The target is a DUF222 domain-containing protein from Frankiaceae.

Target sequence: MHTNSRPDVETVETLLCKARRHGAGAPELARHRPDLVDLLNPPDGTSPKARALLAERIIRAAIDRLDPPADQAMRTLFGLTADTRRKSVAYRRDEAAYLMSITPGAFRRPHREGSMILDIAFEIVTADCPQR

Starting minibinder sequence: SVEEKGRRVLSEIKRAFPNLSLKNLAKAINFAEVGKVEKGDEESAVEFAAKQAVKDLGMSEEDARKLAEQLLKLTMEELSALRKALDEYVKSLQ

Folding the sequences together gives this model.
């Protein structure tokens, strides 16, 4: 039984919000968000680096299921493109807002940025759902 | 208890809005929470949440208004309980 410890959506959402600060690339997850790595890929004896790589892949797959332009905005926000890797969260938010054709202030509202992060959390939790 | 109310409201919403996906309900709850925090009165909060549901979820104006009215009758504690009930239901389907 492989699904009895699935994270709830709100927990994933909360940790994704925190991950914005440094990004969701595997090195950043391993260094700054081991809690998110553990949530998405519980410790099983494999290396922390391998677990962080899998966590990044899970997040990328969830973002890829979003409709444009939210998919590209979220890749940008989480530092998952070459152009945004190692950029500040302020830079990444400005670029994501641009991709959404809204101001950075509008982008940061909970019903905008937060709603897109909720979408990602839902996709992560439901990714292996059999009824889909 | 508030947890029981969250479960009852979830059931009521699923019956009243059978075409509303669970993801979209979670987003509507978020819109209601934002409206409740940021608007000075219930009617303004309903208007905000309904507008966001039309725009972002593709709901009809009628359904968006009805849903927003149901959600904005709830306290923040009750909205949190509704969201927890929704998350538990989603987990039960996995």
């Amino acid at each position: 039984m492989h699904t009895n410890s699935r994270p709830d959506v709100e927990t994933v959402e909360t940790l994704l919000c925190k991950a914005r600060r440094h990004g969701a690339g595997a090195p950043e997850l391993a260094r700054h968000r081991p809690d998110l790595v553990d949530l998405l890929n519980p410790p099983d004896g494999t290396s922390p680096k391998a677990r962080a790589l899998l966590a990044e892949r899970i997040i990328r797959a969830a973002i890829d299921r979003l409709d444009p332009p939210a998919d590209q905005a979220m890749r940008t926000l989480f530092g998952l493109t070459a152009d945004t890797r190692r950029k500040s969260v302020a830079y990444r938010r400005d670029e994501a807002a641009y991709l959404m054709s809204i101001t950075p202030g509008a982008f940061r509202r909970p019903h905008r940025e937060g709603s897109m992060i909720l979408d990602i959390a839902f996709e992560i939790v439901t990714a292996d759902c059999p009824q889909r | 208890s508030v947890e029981e109310k969250g479960r009852r409201v979830l059931s009521e919403i699923k019956r009243a809005f059978p075409n509303l996906s669970l993801k979209n309900l979670a987003k509507a709850i978020n819109f209601a929470e934002v409206g409740k925090v940021e608007k000075g009165d219930e009617e303004s909060a309903v208007e905000f949440a309904a507008k966001q549901a039309v725009k972002d979820l593709g709901m009809s104006e009628e359904d968006a208004r009805k849903l927003a009215e149901q959600l904005l009758k709830l306290t923040m504690e009750e909205l949190s309980a509704l969201r927890k009930a929704l998350d538990e239901y989603v987990k039960s389907l996995q």

All structures and effects on binding described here are inferred by computation, and none has been measured.

The first candidate carries D87->P/L93->N, both in the binder's fifth helix. D87 hydrogen-bonds to the backbone of target E10 while sitting near the negative charges of target D8 and E10, and L93 grazes target C129 and Q131. The pair underperforms the starting design in silico, so that design remains the running best. No reliable binding pose emerges. Proline may disrupt the helix, though its effect cannot be separated from that of N93.

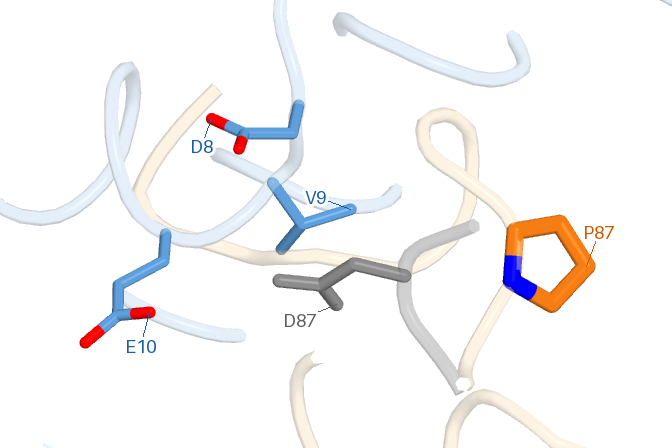
D87->P overlaid on the earlier pose near target D8, V9 and E10, with the old side chain gray, the new one orange and target residues blue. These views use one predicted model apiece and draw its polar contacts as dashes; some don't hold up in repeat predictions, and the text doesn't count them.

K23->N changes a lysine in the second helix that lies against target D119 and F122 and forms a salt bridge with target E123. This candidate underperforms in silico, and its placement on the target is uncertain. Asparagine is short and neutral, so it probably replaces neither the lysine's charge nor its long hydrocarbon stem.

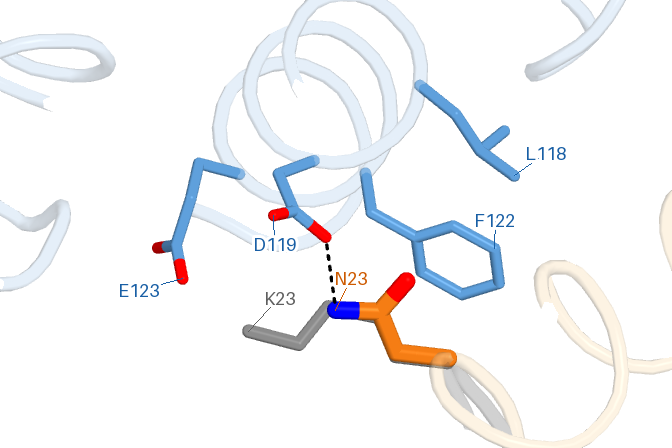
K23->N beside target L118, D119, F122 and E123.

In the third helix, V46->I enlarges a residue with no lasting target contact. The result is level with the running best in silico, and valine stays. Isoleucine makes no steady contact either, which may be why the extra carbon matters little, although binder Q94 loses touch with target T126.

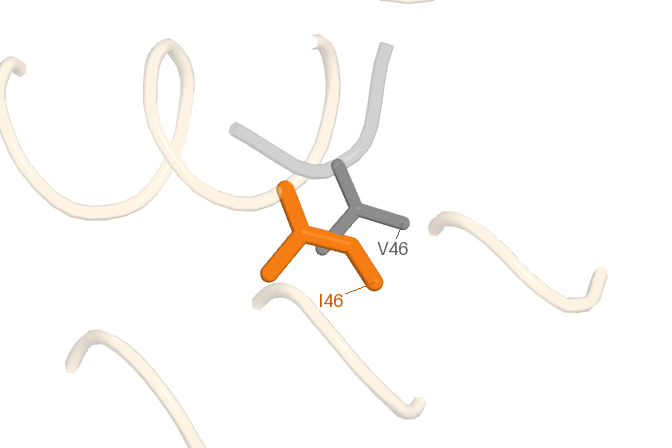
V46->I, with no target residue close enough to draw.

Next comes K23->F/A26->D/D87->W. K23 supplies the bridge to target E123, A26 in the same helix rests against target L118 and F122, and D87 bonds to the backbone of target E10. In silico the combination underperforms, yielding no dependable pose. Losing the bridge, pressing a charge against hydrophobic residues and adding a bulky tryptophan are all plausible causes.

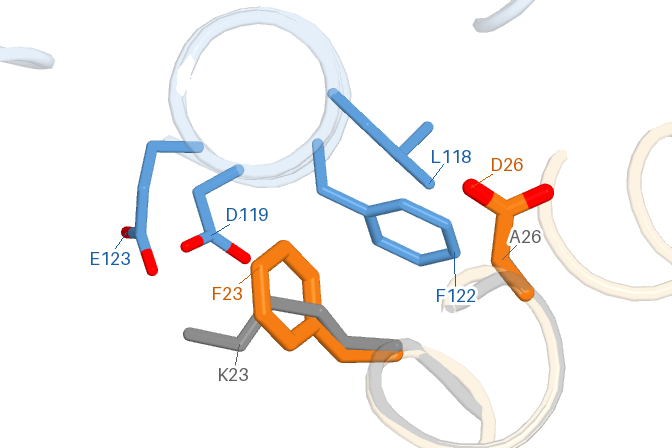
K23->F/A26->D overlaid on the earlier pose, with target L118, D119, F122 and E123.

K23->P substitutes proline for the lysine that meets target D119, F122 and E123. It underperforms the running best in silico, and the model cannot place it with confidence. Proline offers no charge and no backbone amide hydrogen, so it may strain the helix as well as forfeit the salt bridge.

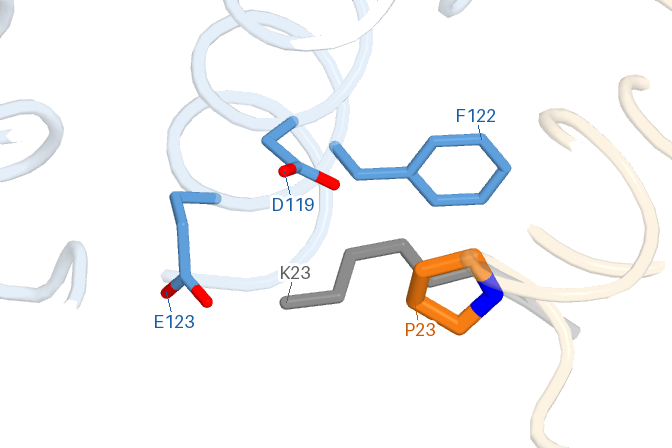
K23->P next to target D119, F122 and E123.

K23->A/A26->M shortens the lysine paired with target E123 and lengthens the alanine facing target L118 and F122. The candidate underperforms in silico, leaving no trustworthy contacts to inspect. Methionine could crowd the interface, but removal of the lysine is the feature shared with the earlier changes at position 23.

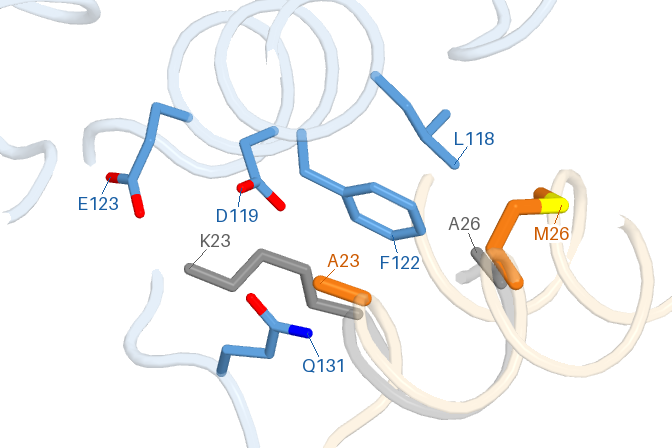
K23->A/A26->M with target L118, D119, F122, E123 and Q131.

With L22->V/Q94->M, the changes fall on a second-helix leucine that brushes target F122 and on the terminal glutamine, which lies against target R6, T126 and C129. In silico this is about a tie, and neither change is kept. Both new residues retain the old contacts, suggesting some tolerance at these positions. Elsewhere, binder K91 gains a salt bridge to target D8, while binder K27 loses its packing against target D119.

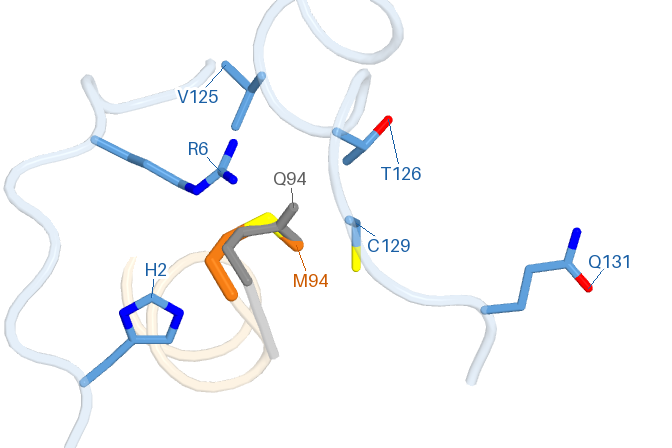
Q94->M among target residues including R6, T126 and C129.

E77->K reverses a charge in the fifth helix, at a position with no stable target contact. It outperforms the starting design in silico and becomes the running best. K77 also finds no steady partner, and binder D87 loses its hydrogen bond to the backbone of target E10, so the contacts do not explain the gain. One possibility is longer-range attraction to the acidic parts of the site.

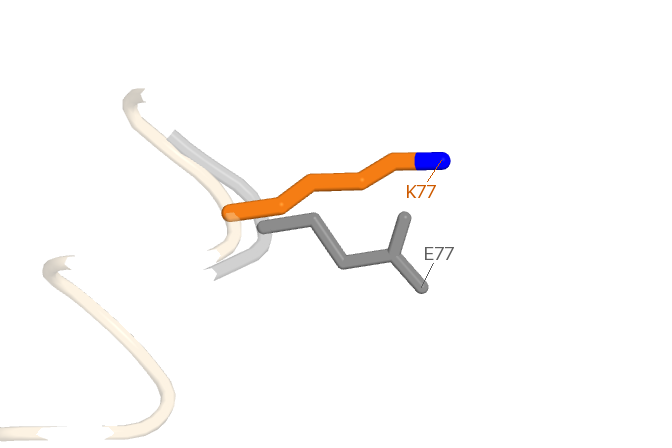
E77->K, with no target residue within drawing distance.

N30->H/K55->E is built on that design. N30, in the second helix, only skims target P110, H111 and S115, while K55, in the third, sits near the like charge of target R112. Together they outperform the running best in silico, and both are carried forward. H30 hydrogen-bonds to the backbone of target P110 and nestles against target S115 and L118, whereas E55 has no steady contact. Binder K27 also gains a hydrogen bond to target S115, and binder D87 now touches target V9. A better fit from the histidine ring and relief of charge repulsion could each contribute.

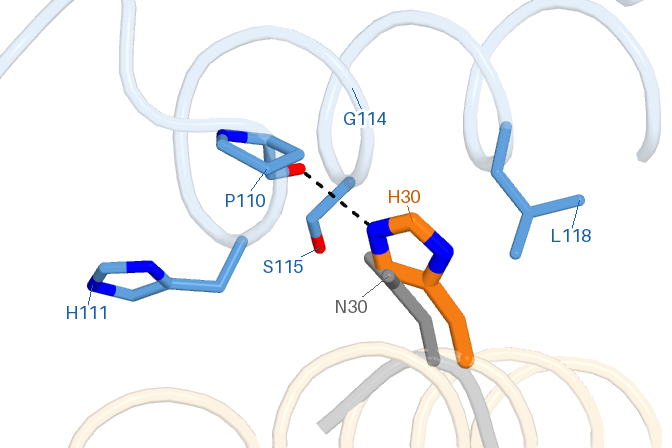
N30->H with target P110, H111, G114, S115 and L118.

F31->S/F48->H replaces phenylalanines in the second and third helices that both lean on target H111. The candidate underperforms by a wide margin in silico, with no well-defined complex. The rings probably give the target histidine a nonpolar surface that these polar replacements cannot supply, and they may also support the binder's own fold.

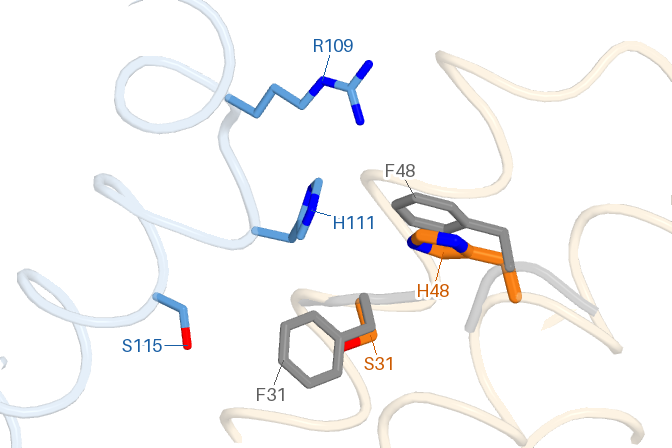
F31->S/F48->H near target R109, H111 and S115.

K14->L/E33->K alters residues in the first and second helices, neither in steady contact with the target. In silico it outperforms the running best and takes its place. L14 stays off the interface and K33 just reaches target E10, while binder A26 loses contact with target F122 and binder K84 loses a salt bridge to target E10. A positive charge near that glutamate may help, as may leucine's preference for helices, but the contacts offer no clear explanation.

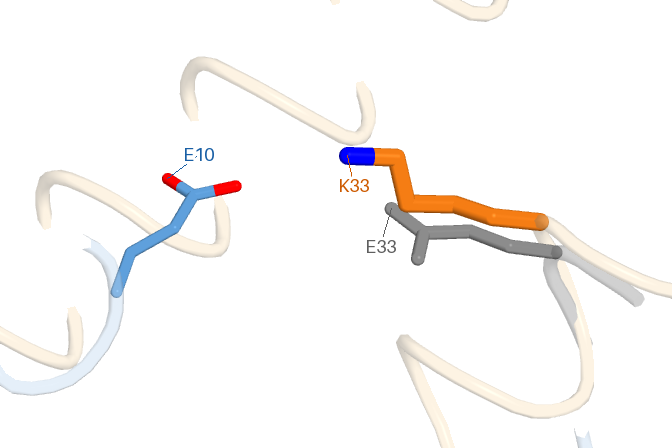
E33->K and target E10.

In L22->M/K84->H, the leucine lightly touches target F122, and the fifth-helix lysine now forms a salt bridge with target D8. This pair underperforms in silico and is dropped. M22 and binder A26 both settle against target F122, but H84 has no steady partner, and binder E88 ends up near the like charge of target D8. The electrostatic cost seems to outweigh the added packing.

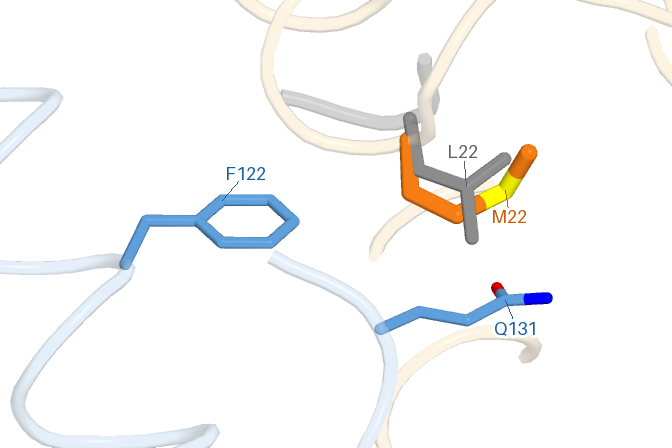
L22->M beside target F122 and Q131.

L25->A/G35->A/Q70->K involves two positions in the second helix and one in the fourth, all without persistent target contacts. The trio outperforms in silico, making it the new running best. None of the new residues engages the target, though binder H30 gains contact with target G114. The benefit is presumably indirect: alanine in place of glycine can steady a helix, a smaller residue at 25 could adjust how the helices sit, and K70 adds positive charge. No single change can be credited.

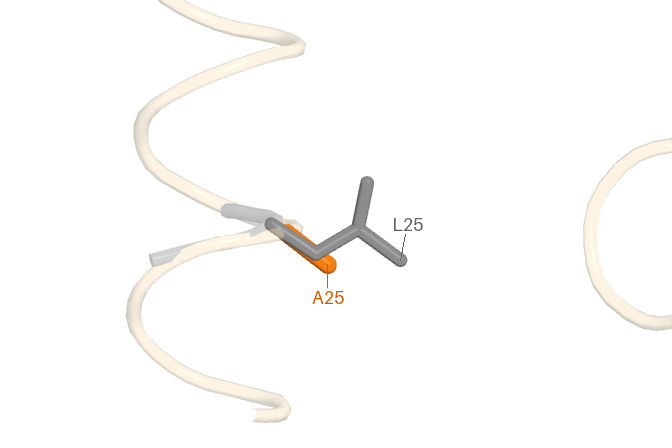
L25->A, with no target residue near enough to show.

A26->I/R83->K changes the alanine resting on target L118 and the fifth-helix arginine that forms a salt bridge with target E13. It roughly matches the running best in silico and is not adopted. I26 reaches both L118 and F122 on the target, while K83 loses the bridge and only grazes target V9, E10 and E13. A gain and a loss may cancel, or both may be small.

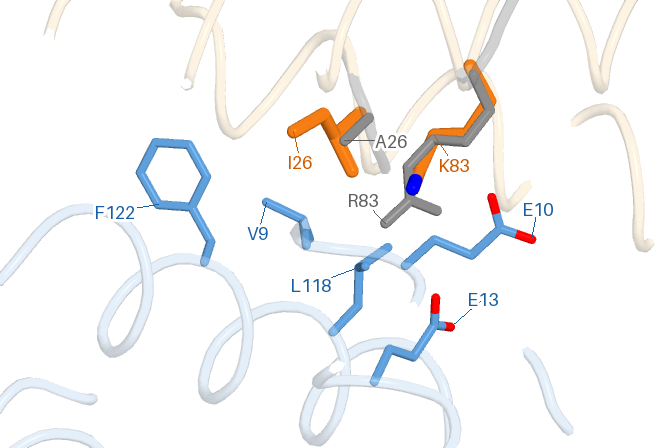
A26->I/R83->K with target V9, E10, E13, L118 and F122.

S21->T/K23->M changes a loop serine that lacks steady target contact, along with the lysine that meets target D119, F122 and E123. In silico, it underperforms heavily. T21 remains off the interface, and M23 lies against target F122 and E123 but cannot form a salt bridge. Binder H30 loses target G114, binder K91 loses a bridge to target D8, and binder D87 comes near that same aspartate. Since methionine approximates lysine's length, the result suggests that charge matters at position 23, although the threonine could share the blame.

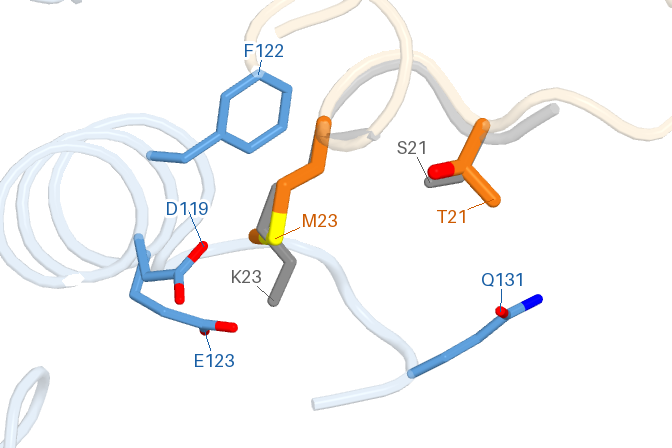
S21->T/K23->M with target D119, F122, E123 and Q131.

One helical turn along, K27->L replaces a lysine that hydrogen-bonds to target S115, lies across target L118 and D119, and forms a salt bridge with the latter. This single change greatly underperforms the running best in silico. Leucine touches target S115 and L118 but makes neither polar interaction. Binder K23 picks up a bridge to target D119 and binder A26 regains target F122, yet binder H30 and Q94 lose their packing with target G114 and T126, and the bridge from binder K91 to target D8 goes too. Hydrophobic contact alone appears insufficient here.

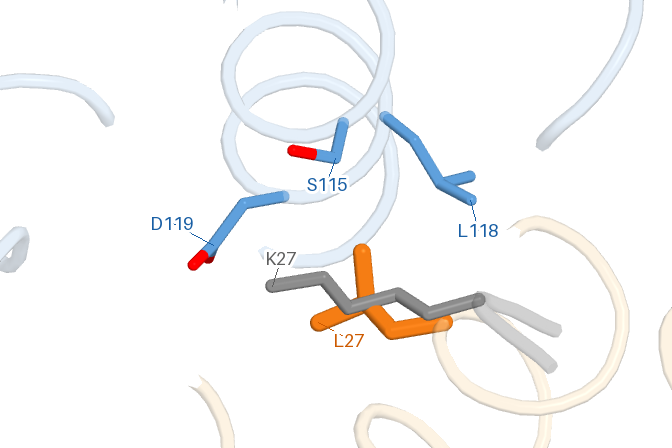
K27->L against target S115, L118 and D119.

V37->K puts a charge at a second-helix position that has no regular contact with the target. The candidate neither outperforms nor underperforms appreciably in silico, so valine is retained. K37 finds no steady partner, suggesting that extra positive charge does not help at every position.

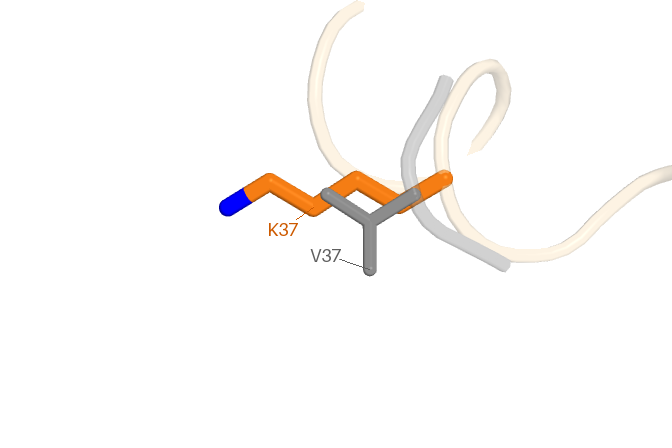
V37->K, with no target residue in drawing range.

L22->M/K27->F/F48->Q alters the leucine now resting on target F122, the lysine bonded to target S115 and D119, and a phenylalanine against target H111. It underperforms severely in silico, and its binding geometry is unresolved. Losing K27 is a likely contributor, given the result with leucine there, but the other changes may add to the cost.

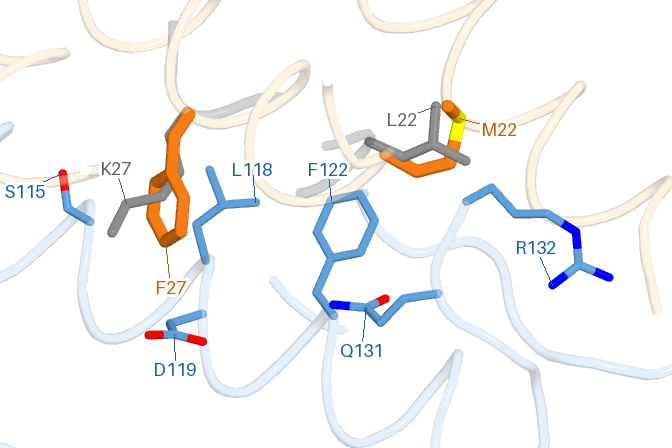
L22->M/K27->F with target residues including S115, L118, D119 and F122.

In L22->H/F31->L/L93->E, L22 contacts target F122, F31 lies against target H111 and S115, and L93 has no steady target partner. The candidate underperforms the running best by a large margin in silico, without a credible pose. As with the earlier serine, losing the aromatic ring at 31 may matter, but neither candidate isolates that change, and a more polar residue at 22 could also hurt.

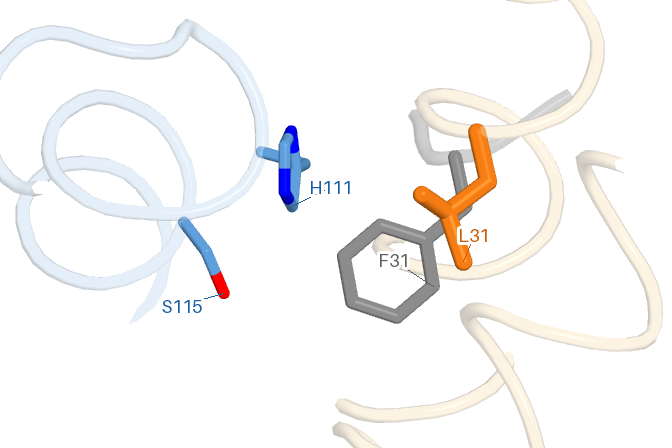
F31->L beside target H111 and S115.

The best design overall carries K14->L/L25->A/N30->H/E33->K/G35->A/K55->E/Q70->K/E77->K. It far outperforms the starting design in silico, and its interface is predicted with confidence.

Final sequence: SVEEKGRRVLSEILRAFPNLSLKNAAKAIHFAKVAKVEKGDEESAVEFAAKQAVEDLGMSEEDARKLAEKLLKLTMKELSALRKALDEYVKSLQ

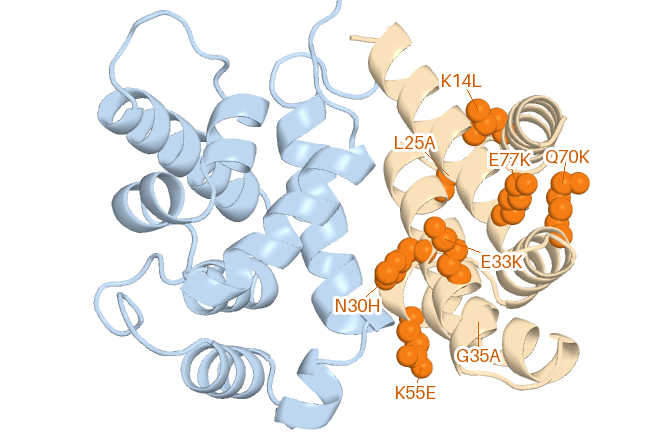
The final complex, with the target pale blue, the binder pale orange and side chains that differ from the start as orange spheres.

Against this target, the predictions favor a helix that presents long, positively charged side chains at binder positions 23 and 27. These lysines pair with target E123 and D119 while lying against target F122 and L118, and every candidate that replaces either one underperforms in silico. Beside them, the favored design has nonpolar residues at 22 and 26, with some apparent freedom in size, and a histidine at 30 that combines close packing with a hydrogen bond to the backbone of target P110. Aromatic F31 and F48 join Q52 around target H111, while binder V34 meets target P110 and binder E38 pairs with target R109.

Toward the binder's C-terminus, basic R83 and K91 pair with target E13 and D8, D87 bonds to the backbone of target E10, V90 adds nonpolar contact with target F122, and Q94 rests against target R6 and T126. Changes outside the direct contacts can also improve predicted binding, most clearly E77->K. The predictions argue against trading the central lysines for neutral residues, even ones that still touch the target. More tentatively, since those changes come in combinations, they disfavor removing the aromatic rings around target H111, placing an acid at 26, putting proline at 87 or giving up the positive charge at 84.